# Shaping a minibinder against methyltransferase H

The starting design is a 63-residue minibinder that lays its second and third helices against ribosomal RNA large subunit methyltransferase H from Clostridia.

Target sequence: MVGVKFITLGTLKEQYLREAAAEYEKRLSAFCKIQIIQLKEEKLPDSPTDGEIEKALEREAEKVMAEIPPRAYKIAMCVEGKQLSSEELAQKLGEISERYGEVCFIIGSSHGLSDKVKKACDARISVSKLTFPHQLMRVLLLEAVYRGFNILKGTKYHK

Starting binder: VDYRRILREIYERRESMSIEELERAIERLSKMQEYFEEKGMGEEGRMALRVLIALLREYERQR

The two are predicted to dock like this:
Amino acid sequence: MVGVKFITLGTLKEQYLREAAAEYEKRLSAFCKIQIIQLKEEKLPDSPTDGEIEKALEREAEKVMAEIPPRAYKIAMCVEGKQLSSEELAQKLGEISERYGEVCFIIGSSHGLSDKVKKACDARISVSKLTFPHQLMRVLLLEAVYRGFNILKGTKYHK
Amino acid sequence: VDYRRILREIYERRESMSIEELERAIERLSKMQEYFEEKGMGEEGRMALRVLIALLREYERQR
């Protein structure tokens, strides 16, 4: 069974978001050894400067890097990443399962991920060209990965 | 404003929407989601999330 780790920054503030994430985590456990690591977001003042944002991202990077499994295939979730179809994501999950046995998805805070974290990753992926609040993006990624495994297994979820 | 009615109507017509209509609906739902979060409107937020996922599925199916 392939290992799937999600490293996330911040909490899901709404109960319905936490419930949705928990449901997809439960469904994903049928396909993979899933783990979700929730790290604390660095606090920023209102209207932070570029320097304040950069410093916060660097502190977050230290926490993220400590949680990355050293032998996993590492994917940074970022807006400049490649957009994959559900079928392309499924193919990638299959390849990672055979070659690495573990994949690690890294989801940044509302200000994204540091360059240090992105450079440490094997790929950069975007869920969609469309813009979403970052908490919603976490749930959408879980659903996208669940859909990808359903394609790999030939179930009827994706149709 | 009757958001639940609006959300049901969007869901029900999703398969008849064009790609451009779907893009606009998805963007609208994303903004509605933020609004529901700010106002503590959990029931509408839950419904909006379900509709958003359905729209994204339909959007991908058509592309």

All structures and effects on binding here are computed by a prediction model, not measured.

The binder's Ile26, Leu49, Leu52 and Leu56 cover a hydrophobic patch formed by the target's Leu130, Phe132, Leu136, Val139 and Leu140. At one edge, binder Gln33 and Arg46 meet target Tyr16. At another, binder Glu60 hydrogen-bonds to target Ser86. Each variant below alters the running best, initially this design.

## 1. Arg46Lys/Glu60Tyr

How does Arg46Lys/Glu60Tyr affect the bound state? It is predicted to destabilise it.

On the third helix, Arg46 rests against target Tyr16 and forms a salt bridge with target Glu19, while Glu60 bonds to the side chain and backbone of target Ser86. A shorter lysine and a bulky tyrosine may disrupt these links, but the variant has no reliable pose to inspect.

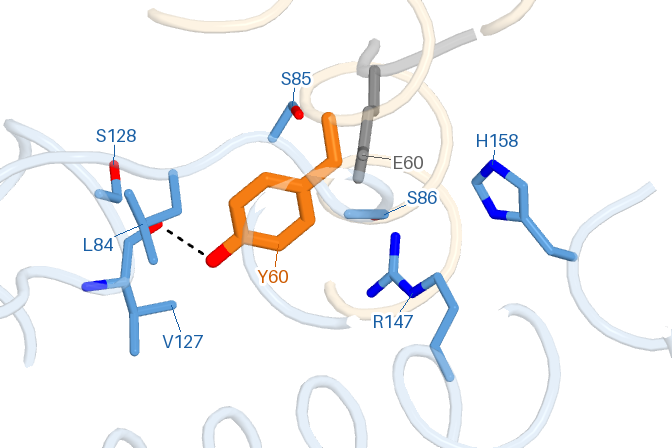
Glu60Tyr near target Ser85, Ser86 and Arg147, with the old side chain gray, the new one orange and target residues blue. These views use one predicted model apiece and draw its polar contacts as dashes; the description keeps to bonds found in a majority of the models.

## 2. Ser30Gln

Which direction does binding move with Ser30Gln? Upward, in the prediction, making this the running best.

Both side chains touch target Phe132 from the second helix, and the longer glutamine may cover that ring better. The contacts do not settle the reason, and binder Gln33 even loses its hydrogen bond to target Tyr16.

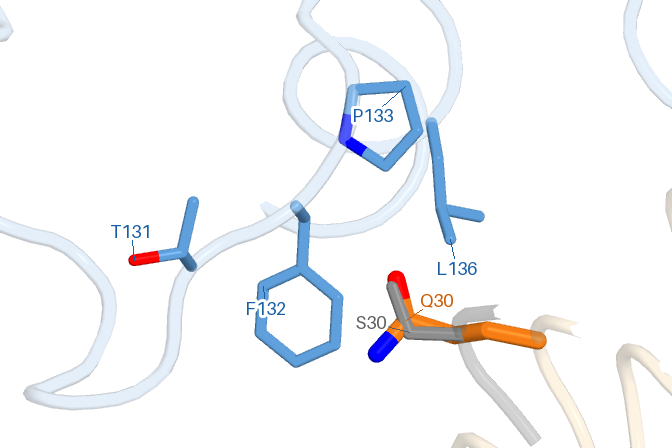
Ser30Gln beside target Thr131, Phe132 and Pro133.

## 3. Leu49Trp/Glu60Lys

Does Leu49Trp/Glu60Lys improve binding, or is it a liability? It is a severe predicted liability.

Leu49, on the third helix, sits against target Tyr16 and Val139, where tryptophan may be too large. Lysine, meanwhile, cannot accept hydrogen bonds from target Ser86 as Glu60 can. Either substitution could explain why no convincing complex emerges.

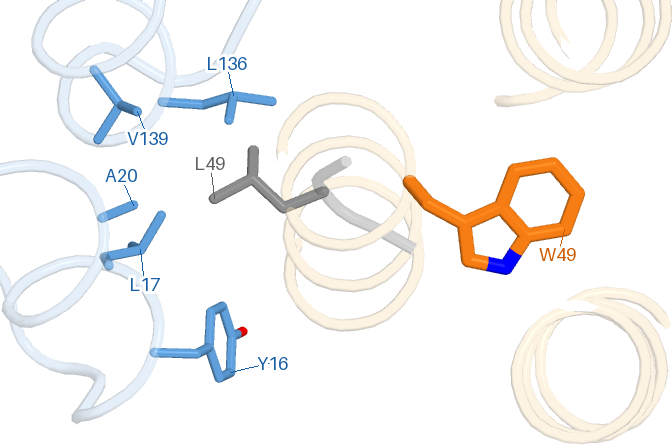
Leu49Trp among target Tyr16, Leu136 and Val139.

## 4. Ile53Arg/Arg57Thr

Is Ile53Arg/Arg57Thr positive, negative or null for affinity? Strongly negative, by the model's estimate.

On the third helix, Ile53 contacts target Tyr24 and Glu143, while Arg57 hydrogen-bonds to target Ser86 and pairs with the charge of Glu143. The variant cannot be placed with confidence, plausibly because it buries one charge while removing a salt bridge.

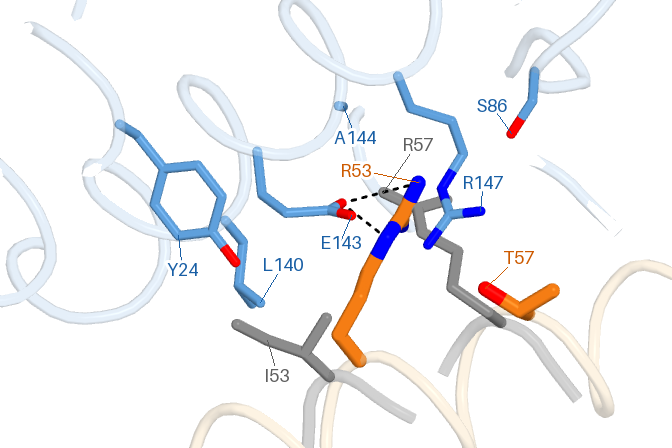
Ile53Arg/Arg57Thr facing target Tyr24, Ser86, Glu143 and Arg147.

## 5. Gln30Glu

What does Gln30Glu do to the bound state? The modelled complex is destabilised, so Gln30 stays.

Glutamate keeps the contact with target Phe132 and adds neighbouring Pro133, but binder Tyr59 leaves target Leu130. Since the two side chains are similar in shape, the likely problem is a negative charge beside a nonpolar loop.

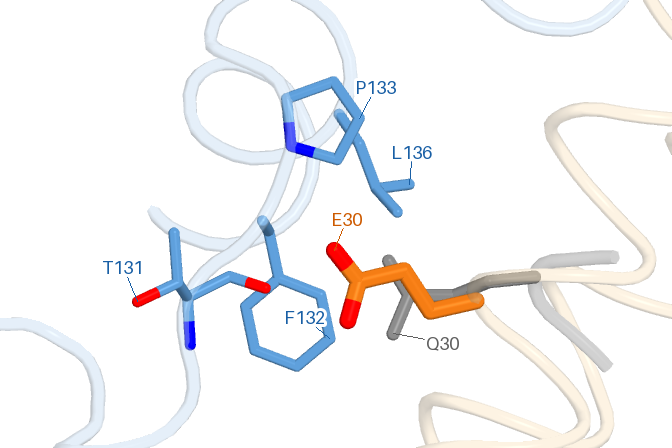
Gln30Glu next to target Phe132 and Pro133.

## 6. Gly45Ala

Which way does Gly45Ala move binding? Predicted binding rises, and alanine is carried forward.

Glycine on the third helix only grazes target Tyr16, whereas alanine sets a methyl group against it. Alanine also favors helices more than glycine does, which may contribute.

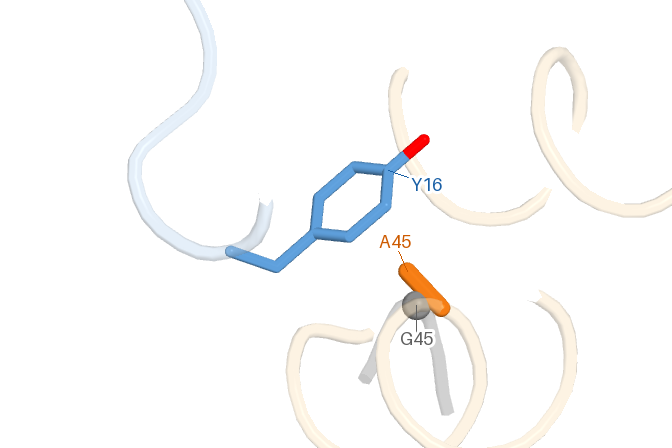
Gly45Ala beside target Tyr16.

## 7. Lys31Arg

Is Lys31Arg a help or a liability? Neither: computed binding is about the same, and lysine stays.

Neither side chain makes lasting contact with the target from this second-helix position, and the charge is conserved.

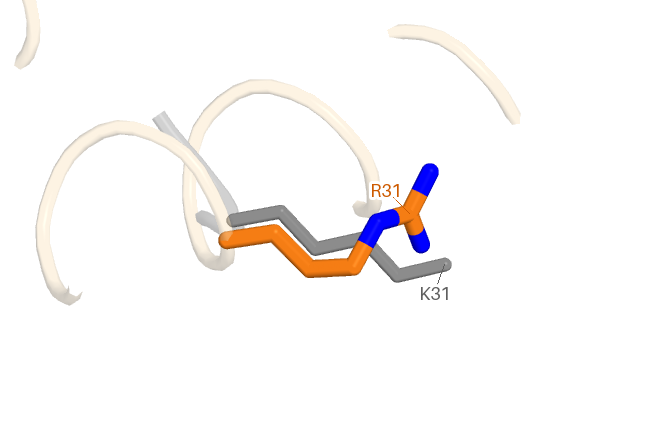
Lys31Arg, with no target residue close enough to draw.

## 8. Gln33His

How does Gln33His rate for affinity? The prediction is strongly negative.

In the running best, Gln33 on the second helix again hydrogen-bonds to target Tyr16. Histidine keeps that bond and adds packing, and binder Gln30 gains a bond to the backbone of target Thr131. However, binder Tyr59 loses target Leu130. A rigid ring may shift the fit, though the contacts hardly explain so large a drop.

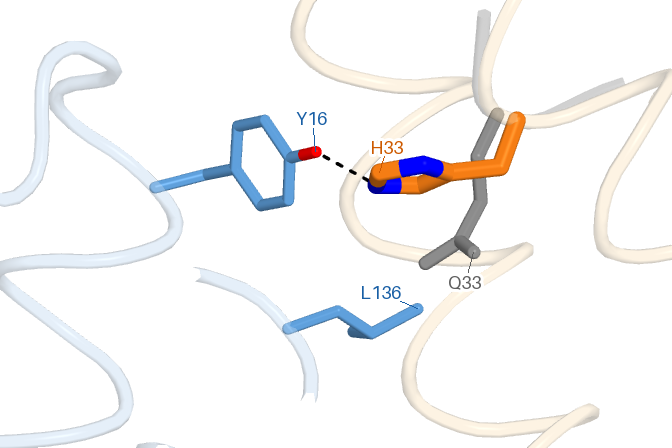
Gln33His near target Tyr16 and Leu136.

## 9. Leu49Tyr

How does the bound state respond to Leu49Tyr? It is predicted to be greatly destabilised.

Leucine fits against target Tyr16 and Val139, while tyrosine leaves no trustworthy pose. This single substitution suggests that the site has little room for a large aromatic, consistent with the earlier tryptophan variant.

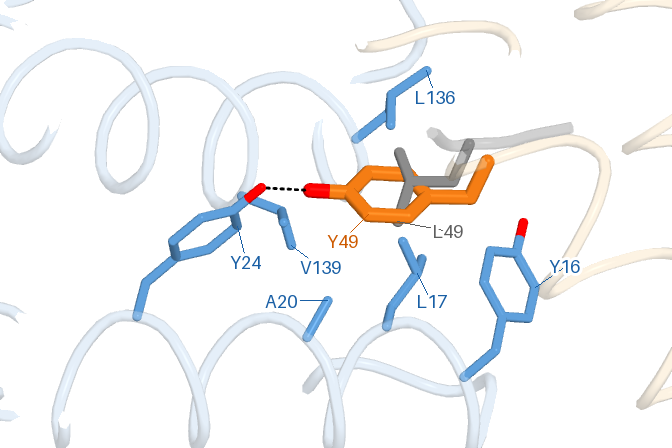
Leu49Tyr among target Tyr16, Tyr24, Leu136 and Val139.

## 10. Gln33Lys

Where does binding go with Gln33Lys? It stays roughly flat in the model, and the running best stands.

Like glutamine, lysine hydrogen-bonds to target Tyr16, and it also lies against that residue. Its flexible chain may adapt where histidine's ring cannot.

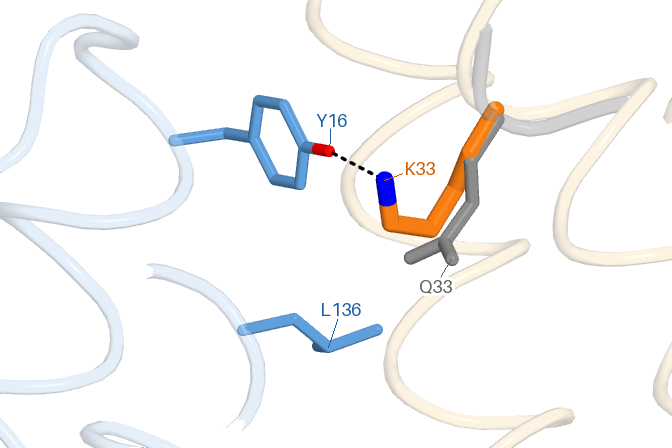
Gln33Lys near target Tyr16 and Leu136.

## 11. Gln33Tyr

Does Gln33Tyr help binding or hurt it? It hurts predicted binding badly.

Tyrosine retains the hydrogen bond to target Tyr16 and presses against it, but binder Glu37 and Leu49 lose their packing there, and binder Tyr59 loses target Leu130. New contacts from binder Gln30 to target Thr131 and binder Leu52 to target Phe132 do not compensate. Again, a ring here seems to disturb the wider interface.

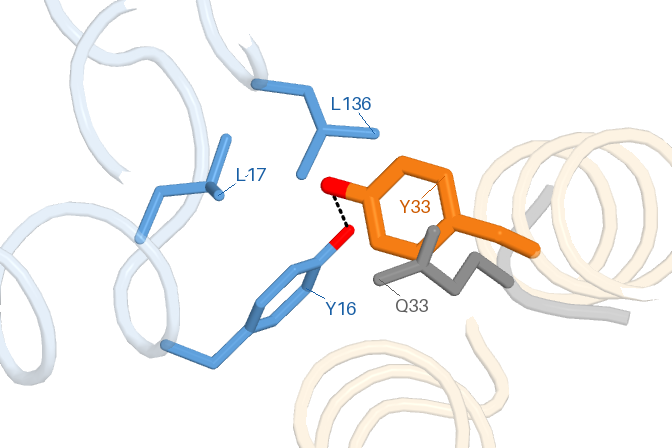
Gln33Tyr beside target Tyr16, Leu17 and Leu136.

## 12. Gln30Ser/Leu52Met

Is Gln30Ser/Leu52Met positive, negative or null for affinity? Negative, the model suggests.

On the third helix, methionine keeps leucine's contact with target Leu136 and also reaches target Phe132. Serine gives up Phe132 and only brushes neighbouring Pro133. Undoing the earlier glutamine gain could account for the decline, leaving methionine's own effect unknown.

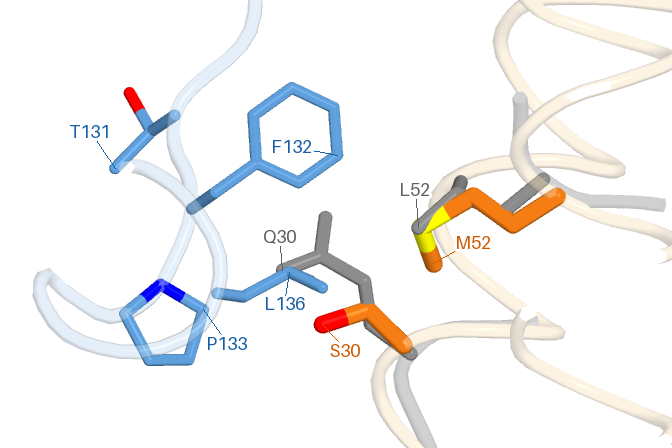
Gln30Ser/Leu52Met around target Phe132, Pro133 and Leu136.

## 13. Glu23Leu/Gln30Phe

What is the impact of Glu23Leu/Gln30Phe on the bound state? The computed complex is much less stable.

On the second helix, Leu23 settles onto target Leu130, which glutamate scarcely reaches. Phe30 contacts target Pro133 and Leu136 instead of Phe132. Elsewhere, binder Glu37 loses its hydrogen bond to target Tyr16, and binder Tyr59 loses target Leu130. The new hydrophobic contacts may come at the cost of the overall fit.

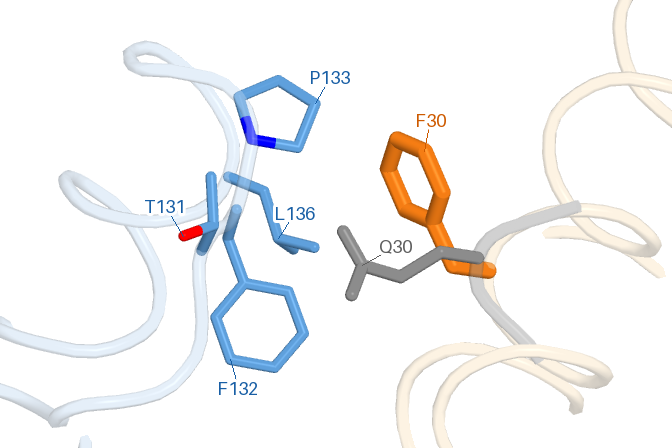
Gln30Phe near target Phe132, Pro133 and Leu136.

## 14. Gln33Ile/Leu52Ile

Which direction does binding take with Gln33Ile/Leu52Ile? Upward, by prediction, and both substitutions join the running best.

Ile33 trades the hydrogen bond to target Tyr16 for light contact with it and with target Leu136. Residue 52 switches from Leu136 to target Phe132, and binder Gln30 gains a hydrogen bond to the backbone of target Thr131. A better fit against that loop is plausible, but neither substitution can take the credit alone.

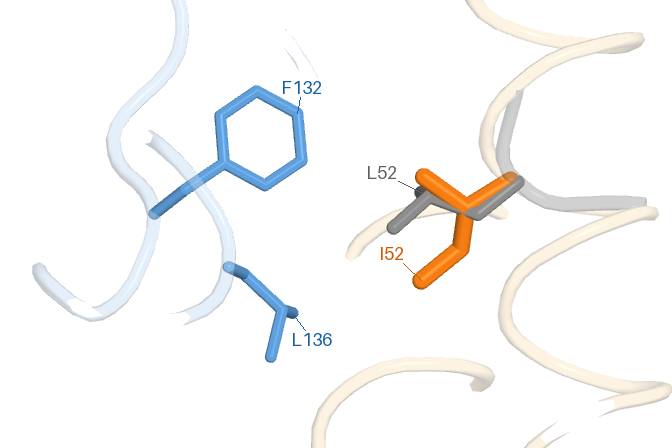
Leu52Ile beside target Phe132 and Leu136.

## 15. Ile33Val/Gly42Lys

Is Ile33Val/Gly42Lys an improvement or a liability? It is a major liability for modelled binding.

Valine makes fuller contact with target Tyr16, while third-helix residue 42 goes from skimming Tyr16 to skimming target Gln15. Despite some gains elsewhere, Tyr16 loses its hydrogen bond with binder Glu37 and its packing with binder Arg46, and binder Ile52 leaves target Phe132. Either substitution might drive this rearrangement.

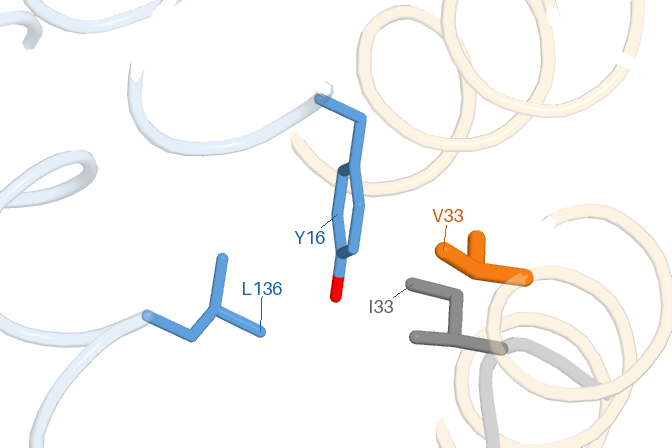
Ile33Val near target Tyr16 and Leu136.

## 16. Ile33Leu

How does Ile33Leu rate for affinity? About null in the prediction, so isoleucine stays.

Leucine sits more fully against target Tyr16 and binder Glu23 meets target Leu130, but binder Ile52 loses target Phe132. These changes may cancel out.

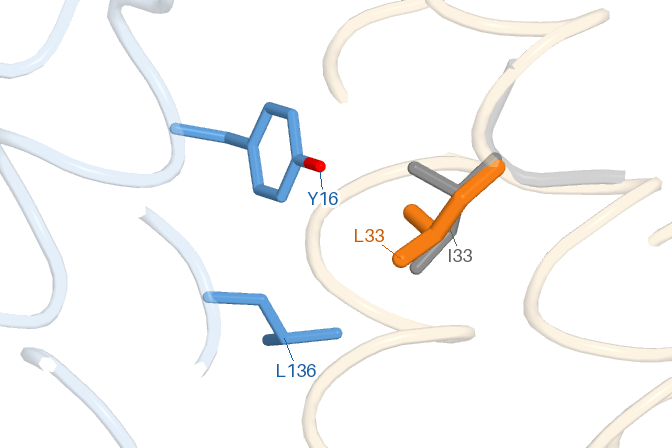
Ile33Leu near target Tyr16 and Leu136.

## 17. Glu37Leu

How does Glu37Leu affect the bound state? It is expected to destabilise it.

Glu37, on the second helix, lies near the like charge of target Glu14. Leucine removes that repulsion and still touches both Glu14 and target Tyr16, but cannot hydrogen-bond to the tyrosine. Binder Gln30 also loses its bond to target Thr131. These polar links seem to outweigh the packing gained elsewhere.

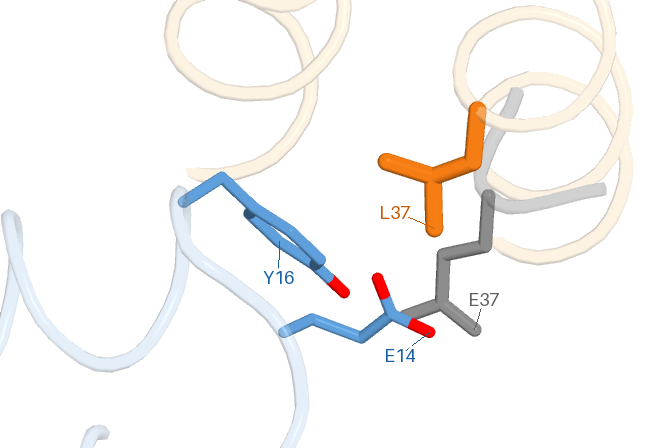
Glu37Leu beside target Glu14 and Tyr16.

## What this target wants

The overall best is variant 14, which carries Ser30Gln/Gln33Ile/Gly45Ala/Leu52Ile. Its interface is confidently modelled, and it is predicted to bind far better than the start.

Final binder: VDYRRILREIYERRESMSIEELERAIERLQKMIEYFEEKGMGEEARMALRVIIALLREYERQR

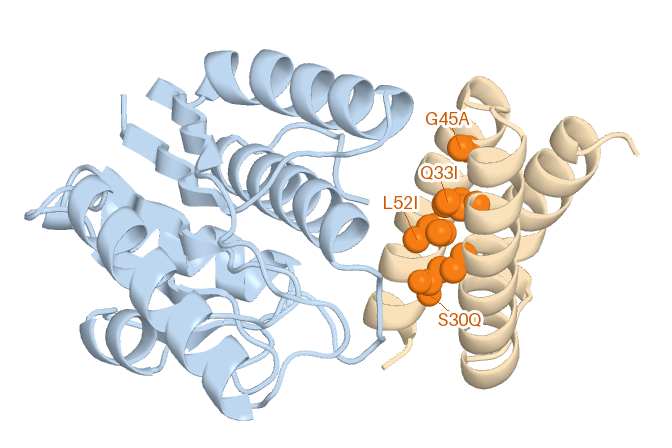
The final complex, with the target pale blue, the binder pale orange and side chains that differ from the start as orange spheres.

The predictions favor an aliphatic core. Binder Ile26, Ile52 and Leu56 gather around target Phe132, Leu49 meets target Leu136, and Ile53 reaches target Tyr24 and Leu140. Binder Tyr59 covers target Leu130, a contact missing from several poorer variants.

Around that core, they favor neutral glutamine at binder position 30, bonding to the target's loop backbone, and alanine at 45 and glutamate at 37 against target Tyr16. Binder Arg46 also rests on Tyr16, and binder Arg57 pairs with target Glu143, though neither arginine is tested alone. Position 33 accepts several side chains without rings, including isoleucine and leucine.

They argue against rings at binder positions 33 and 49, negative charge at 30 and leucine at 37. Replacing Ile53 or Glu60 also looks risky, although that evidence comes only from paired substitutions.